Mutating an antibody Fv against a bacterial glutamine amidotransferase

An aspartate in a loop of the target, a bacterial glutamine amidotransferase, was held by both chains of the starting antibody. VL formed a salt bridge with its side chain, while VH packed against it and hydrogen-bonded to its backbone. All structures here were modeled, and every effect on binding was computed, not measured.

Target sequence: MKTLIIDNYDSFTNNIAQYVYRVTNVSPVVVTNDYPFHKINLSEFNNIILSPGPGTPEKDEDFGICKRIIKEVNMPILGICLGHQGINHCFGGEVGKAPKPVHGYKELIVNSGDNLFKGLPNSFFAVRYHSLICTKLAPSLEATAYTQDGLIMAIAHKELPIYGVQFHPESIDSEFGVELIKNFIDISAEKSYRRPLHVRDFA

Starting Fv: VH: QVQLQESGPGLVKPSETLSLTCTVSGFSYKINFWHWVRQAPGKGLEWLGVIAFDGTASYNTPFTSRLTISVDTSKNQFSLKLSSVTAADTAVYYCARIFGEAFDHWGQGTLVTVSS VL: EIVLTQSPDFQSVTPKEKVTITCRASQSIDSYLHWYQQKPDQSPKLLIKHASTLESGIPSRFSGSGSGTDFTLTINSLEAEDAATYYCQQSDSSPKTFGQGTKLEIK

This is the structural model for those sequences.
């Protein structure tokens, strides 16, 4: 399995890359969110991970090519923090300020036990680093994890293999981060790879 | 759509155990924390505790010695047991959910009277 | 634990008047205060989250303000259906606590 990571200029994108390598024995390709979309050979990848990052998915300078990837690329996608928020935004949901901004705090979450969470405990501790959250989900998305205070911590598209997590599985202090990444890779392996349209459809 | 419904005996004798069940309708059963709140007649609301699907529970301090909250995964139910009840435990008992840090869904409530 | 004290305990009000209910916290709770309406024999109904954010479907005559320790629920141009008991609730710290309630009656 070969992963493309879109780096939203996050200090810890390399942790995501290391987890993917641990799971697959294949180094992912990492490009920044301002990399030219048309230069990406999508046919060489099986899935895409959208990194954390500063700012808001509502500003193109903060989210770059991630917006186009979510809307146009027919592949499994995992969005982390900013990437998770961007998935919701791109499908028509709302992103707003978190009630309590969080800077590296561990918190107990409950989860669906499906997809990304397959084989994991129903509750576990995860690291949060964010000032924004999904305040309203798009109709095509569903919540798959919450905090004790009812804050959305994960989402899944109802039909497409598109997933988001608000917490940071790539943090050393998050429980089961490598297992969550493995579950995403396993989903990618189970889905029939559909070839993207020719490059000009994406340029 | 989440729906919550409390059920259980409306009358409990002093010194016995109050036992209630909350039935959850909807897909979100596993991904929420479920709360119990009570309201004595003519009084305010009192938070009792919370449970997750895996049985992880936390209790308001005054109740830690008498209160047990549990799950029944086969029935999508959460239960409350309060031991050694007195007349002070007479209340309407609600199960509830928190979304966005506030209680956005409540059951209809069930009155439990502690009397001989 | 954080104690919330509401004022007044009871108020008799006339339709179309402005009504103000206050809630005071025993320590700073930032903006982590929520307001509920409870009519007789009904469950509480969420009105306002985080001091000032109106819940979806709640009439715009309801508003909230405050931060820290002092909070206010305001009903601009009271309607007869607003006769109820109102509670504040804090989510800053465990255990979650409620104010003692403010009962509004129509004159």
């Amino acid at each position: 399995m070969k992963t493309l990571i879109i780096d939203n200029y996050d200090s810890f994108t390399n942790n995501i890359a290391q987890y993917v390598y641990r799971v697959t024995n294949v180094s992912p390709v990492v490009v920044t969110n301002d990399y030219p979309f048309h230069k990406i050979n999508l046919s060489e990848f099986n899935n895409i991970i959208l990194s954390p990052g500063p700012g808001t998915p509502e500003k193109d300078e903060d989210f770059g090519i991630c917006k186009r990837i979510i809307k146009e690329v027919n592949m499994p996608i995992l969005g982390i923090c900013l990437g998770h928020q961007g998935i919701n935004h791109c499908f028509g949901g709302e992103v707003g300020k978190a009630p309590k901004p969080v800077h590296g705090y561990k918190e107990l979450i409950v989860n669906s036990g499906d997809n990304l969470f397959k084989g994991l405990p129903n509750s576990f501790f995860a690291v949060r680093y964010h000032s924004l959250i999904c305040t309203k989900l798009a109709p095509s998305l569903e919540a798959t994890a919450y905090t004790q205070d009812g804050l959305i911590m994960a989402i899944a598209h109802k039909e497409l293999p598109i997933y988001g997590v608000q917490f940071h599985p790539e943090s050393i202090d998050s429980e089961f981060g490598v297992e969550l990444i493995k579950n995403f890779i396993d989903i990618s392996a189970e889905k029939s790879y559909r070839r993207p349209l020719h490059v000009r459809d994406f340029a | 759509q989440v729906q919550l419904q409390e059920s259980g005996p409306g009358l409990v004798k002093p010194s016995e155990t109050l036992s209630l069940t909350c039935t959850v309708s909807g897909f979100s059963y596993k991904i929420n924390f479920w709360h119990w709140v009570r309201q004595a007649p003519g009084k305010g609301l009192e938070w009792l505790g919370v449970i997750a699907f895996d049985g992880t529970a936390s209790y308001n301090t005054p109740f830690t010695s008498r209160l047990t909250i549990s799950v029944d995964t086969s029935k999508n139910q959460f239960s409350l047991k309060l031991s050694s009840v007195t007349a002070a435990d007479t209340a309407v008992y609600y199960c509830a959910r928190i979304f966005g840090e506030a209680f956005d869904h409540w059951g209809q409530g069930t009155l439990v009277t502690v009397s001989s | 634990e954080i104690v919330l004290t509401q004022s007044p305990d009871f108020q008799s009000v006339t339709p179309k008047e402005k009504v103000t209910i206050t809630c005071r916290a025993s320590q700073s709770i930032d903006s982590y205060l929520h307001w509920y309406q409870q009519k007789p024999d009904q469950s509480p109904k969420l009105l306002i989250k985080h001091a000032s954010t109106l819940e979806s479907g709640i009439p715009s005559r309801f508003s909230g303000s405050g931060s820290g320790t002092d909070f206010t629920l305001t009903i601009n141009s009271l309607e007869a259906e607003d006769a109820a008991t109102y509670y504040c609730q804090q989510s800053d710290s465990s255990p979650k606590t409620f104010g003692q309630g403010t009962k509004l009656e129509i004159k």

Numbering ran sequentially along each chain, making that aspartate target D149. Each mutant was compared with the parent sequence, the best design up to that point.

The first mutant combined VH F99Y, VH E101I and VL D92Y, and its predicted binding was far weaker. In the parent sequence, VH F99 lay against target Y146 and I152, VH E101 touched target P99 and shared a backbone hydrogen bond with D149, and VL D92 grazed target K100. The mutant could not be placed reliably on the target, and no single mutation could be blamed.

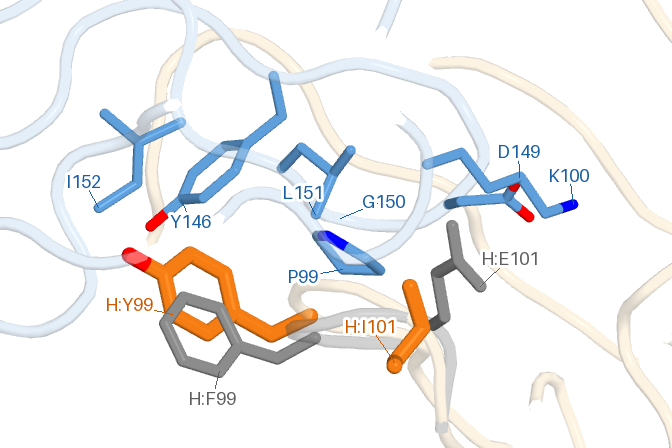
VH E101I and F99Y are overlaid on the parent pose near target P99, Y146, D149 and I152, with old side chains gray, new ones orange and target residues blue. In every panel, a dashed line is a polar contact in that particular model; the text goes by what most predictions agree on, which may be fewer bonds.

VH D54L ranked far lower. The aspartate had hydrogen-bonded to target N122 and S123. Leucine is similar in size, but its side chain cannot form hydrogen bonds. Losing that polar anchor was a plausible cause, although the mutant gave no dependable pose to inspect.

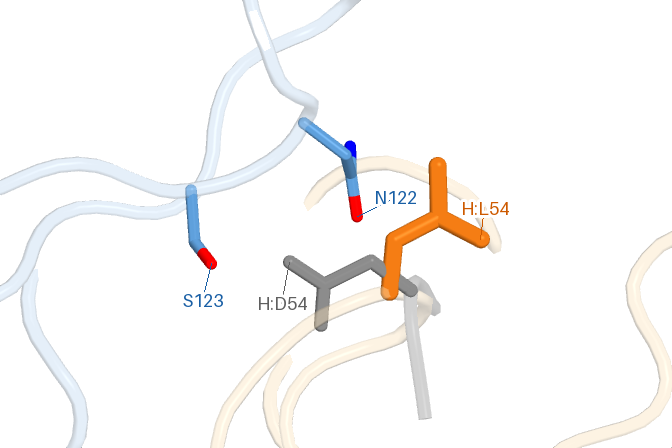
VH D54L is shown with target N122 and S123.

Together, VH F33W, VH E101M and VL D92N improved predicted binding. Tryptophan kept the phenylalanine's contacts with target L108, V110, T147 and Q148 and added a hydrogen bond to the T147 backbone, something its ring NH makes possible. Methionine retained the backbone bond to target D149 while removing a negative charge beside it, and VL N92 made a backbone hydrogen bond to target K100. Any of these could have helped, and all three entered the parent sequence.

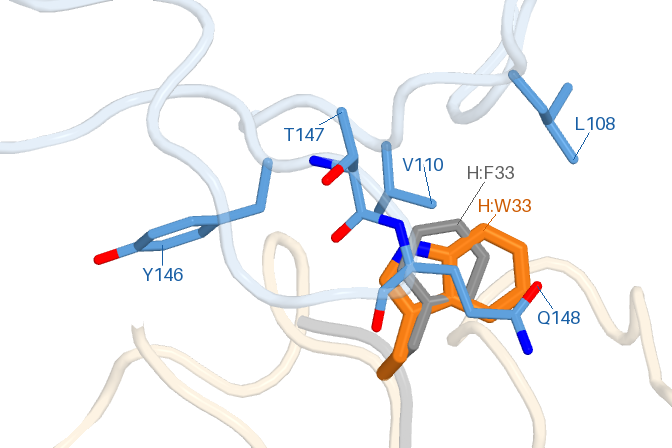
VH F33W is shown among target L108, V110, Y146, T147 and Q148.

With VH I31T, F53M and D54S, predicted binding was reduced. Threonine lost the isoleucine's contacts with target N111 and A143, and methionine rested on target N122 as phenylalanine had. Serine also touched N122 but lacked the aspartate's hydrogen bond to target S123. That loss fitted the D54L result, though the combined mutations left the cause open.

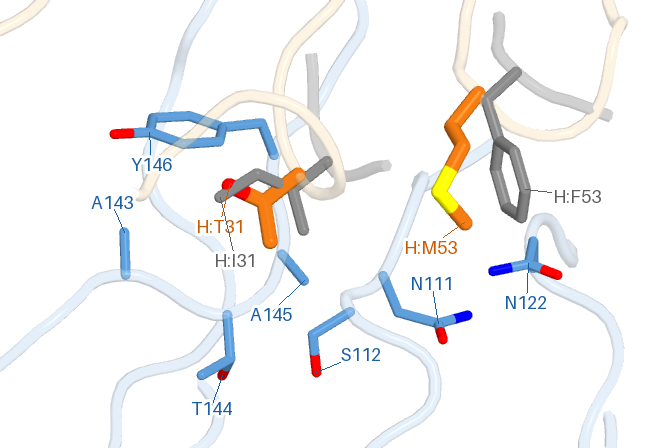
VH I31T and F53M appear with target N111, S112, N122, A143 and Y146.

VH I31V alone left predicted binding essentially unchanged. Valine, one carbon smaller, stayed against target S112, T144 and Y146 and gave up N111 and A143, just as threonine had. Those lost contacts therefore seemed dispensable. The parent sequence kept isoleucine.

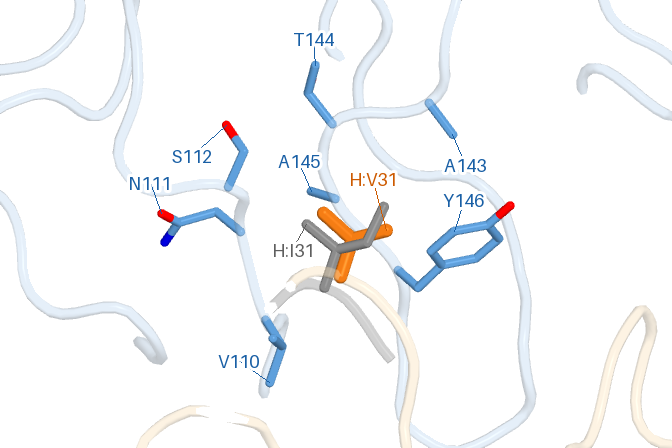
VH I31V is shown beside target N111, S112, A143, T144 and Y146.

The VH Y29F mutant ranked lower. Neither tyrosine nor phenylalanine made lasting contact with the target, so the interface offered no explanation. The hydroxyl may have helped support the shape of CDR-H1.

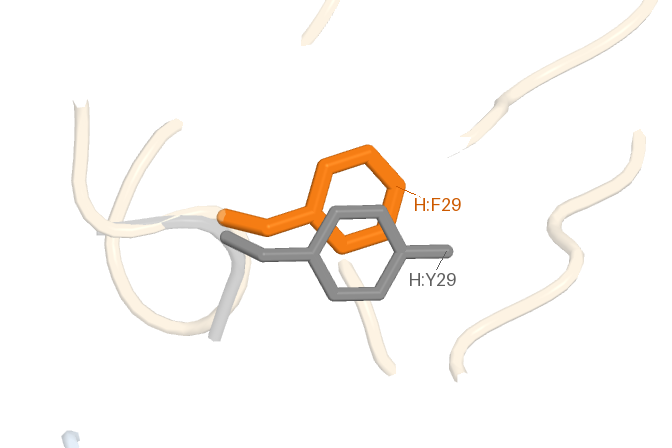
VH Y29F is shown with no target residue near enough to draw.

For VH F53Q, the ranking was about the same, and the mutation was not kept. The phenylalanine had leaned on target N122, whereas glutamine only brushed it. This suggested that the aromatic ring contributed little against that polar residue.

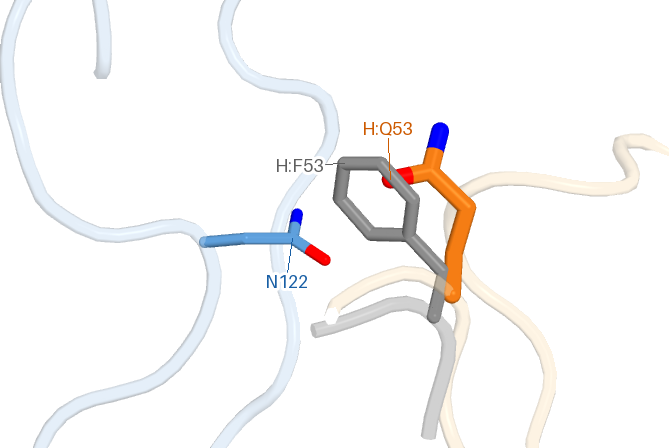
VH F53Q is shown next to target N122.

VH W33H made predicted binding much weaker. Tryptophan had covered target L108, V110, T147 and Q148 and bonded to the T147 backbone, while the mutant had no trustworthy binding pose. Histidine can also donate a hydrogen bond, but it is smaller and more polar. Since phenylalanine had supported the starting interface, a large hydrophobic ring appeared to be the main need here.

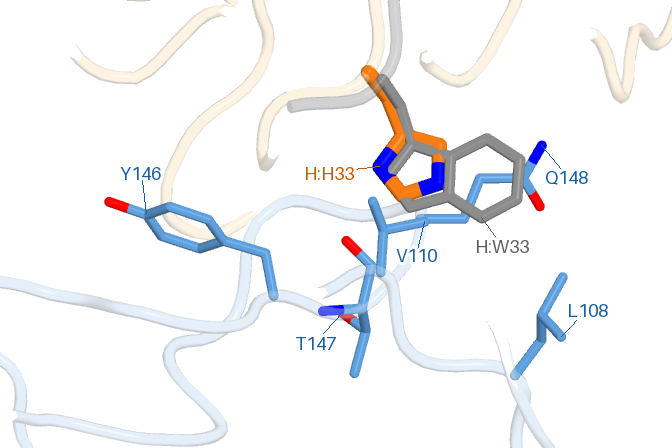
VH W33H appears with target L108, V110, Y146, T147 and Q148.

Predicted binding was stronger with VH G100D, which joined the parent sequence. Glycine and aspartate made the same backbone hydrogen bond with target G150, so the contacts did not account for the gain. One possibility was that replacing a flexible glycine steadied CDR-H3.

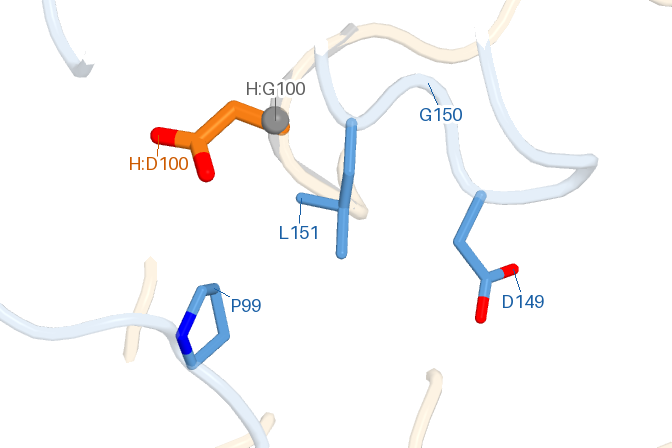
VH G100D is shown near target P99, D149, G150 and L151.

VH F27H ranked about level with the parent sequence and was set aside. Phenylalanine had no persistent target contact, and histidine only just reached target E142, apparently too lightly to matter.

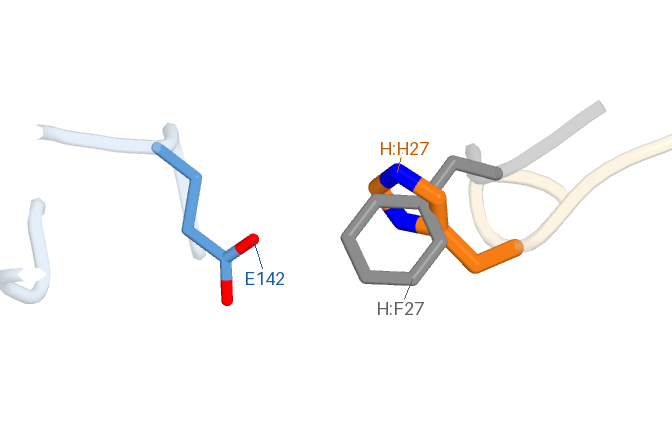
VH F27H is shown with target E142.

VH D100R reduced predicted binding. Arginine preserved the backbone bond with target G150 and even added packing against target T135, a reminder that extra contact need not help. Its positive charge or long, flexible side chain may have suited the position less well than aspartate did.

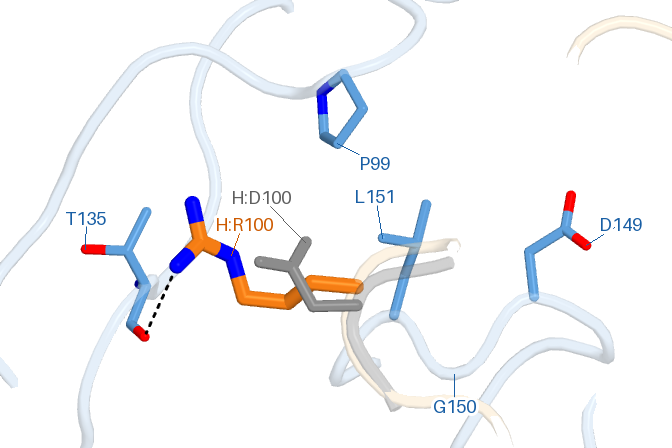
VH D100R appears near target P99, T135, D149, G150 and L151.

With VH T56V, predicted binding was weaker. Both residues merely skimmed target L108 and S123, and in the mutant VH D54 gained a hydrogen bond to the S123 backbone, so the contacts left the decline unexplained. Swapping a hydroxyl for a methyl may have been unfavorable at the edge of the interface.

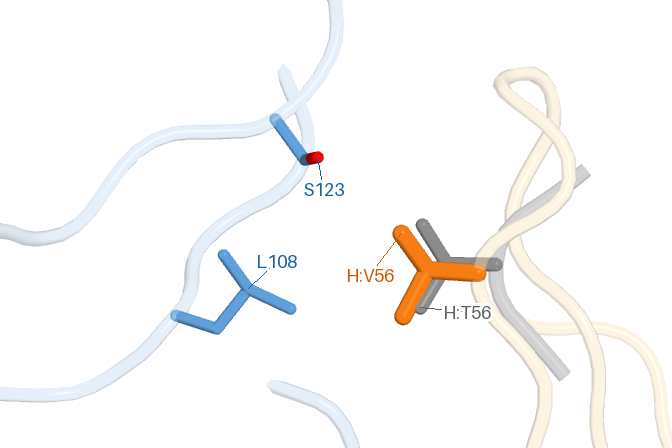
VH T56V is shown beside target L108 and S123.

The reversion VL N92D made no appreciable difference to predicted binding. Aspartate kept the hydrogen bond to target K100, which came from the antibody's backbone. Asparagine stayed in the parent sequence, but the result suggested that the earlier triple mutant owed its gain to VH F33W, VH E101M or both.

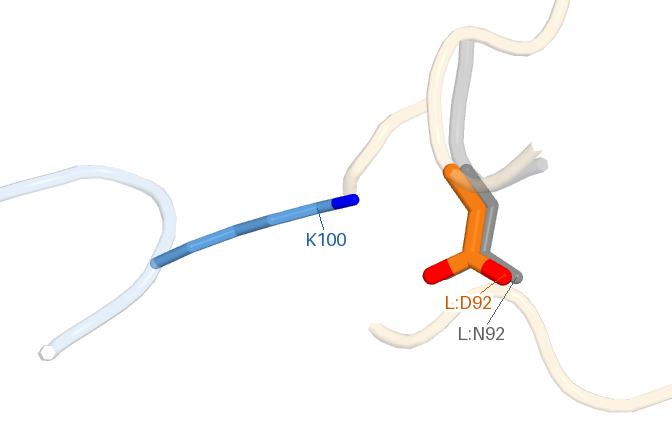
VL N92D is shown with target K100.

VH F53S ranked higher and was carried forward. Serine replaced the ring's packing on target N122 with a hydrogen bond, and neighboring VH A52 came into contact with target V110. Because the longer glutamine had brought no gain, polarity alone seemed insufficient. A short side chain probably let CDR-H2 settle closer.

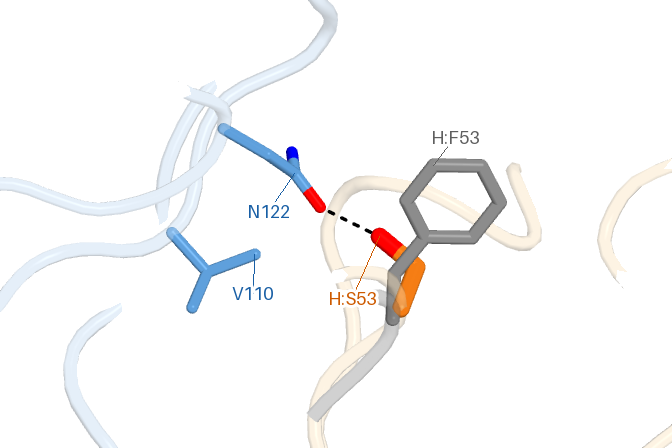
VH F53S appears with target V110 and N122.

The best design overall carried VH F33W, F53S, G100D and E101M together with VL N92 in place of D92. It ranked far higher than the starting Fv, and its interface was predicted with confidence.

Final Fv: VH: QVQLQESGPGLVKPSETLSLTCTVSGFSYKINWWHWVRQAPGKGLEWLGVIASDGTASYNTPFTSRLTISVDTSKNQFSLKLSSVTAADTAVYYCARIFDMAFDHWGQGTLVTVSS VL: EIVLTQSPDFQSVTPKEKVTITCRASQSIDSYLHWYQQKPDQSPKLLIKHASTLESGIPSRFSGSGSGTDFTLTINSLEAEDAATYYCQQSNSSPKTFGQGTKLEIK

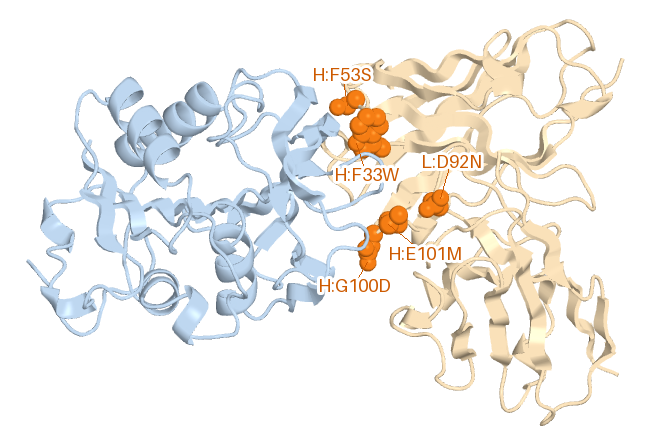
The whole final complex is shown with the target pale blue, the Fv pale orange and side chains that differ from the start as orange spheres.

The predictions favored a large aromatic at VH 33, with tryptophan covering target L108 and V110 and bonding to the T147 backbone. Facing target N122 and S123, they favored short hydrogen-bonding side chains: serine at VH 53 and aspartate at VH 54. Along target D149 and G150, the preferred design kept the backbone bonds of CDR-H3, with aspartate at VH 100 and an uncharged methionine at VH 101, although the latter was never tested alone. It also retained VH F99 against target Y146 and I152, VL Y32 and H50 against target P99, and the salt bridge from VL K96 to target D149. Either isoleucine or valine served at VH 31. The predictions disfavored histidine at VH 33, leucine at VH 54, arginine at VH 100, and removal of the hydroxyl from VH Y29 or T56, even though those two residues had little or no contact with the target.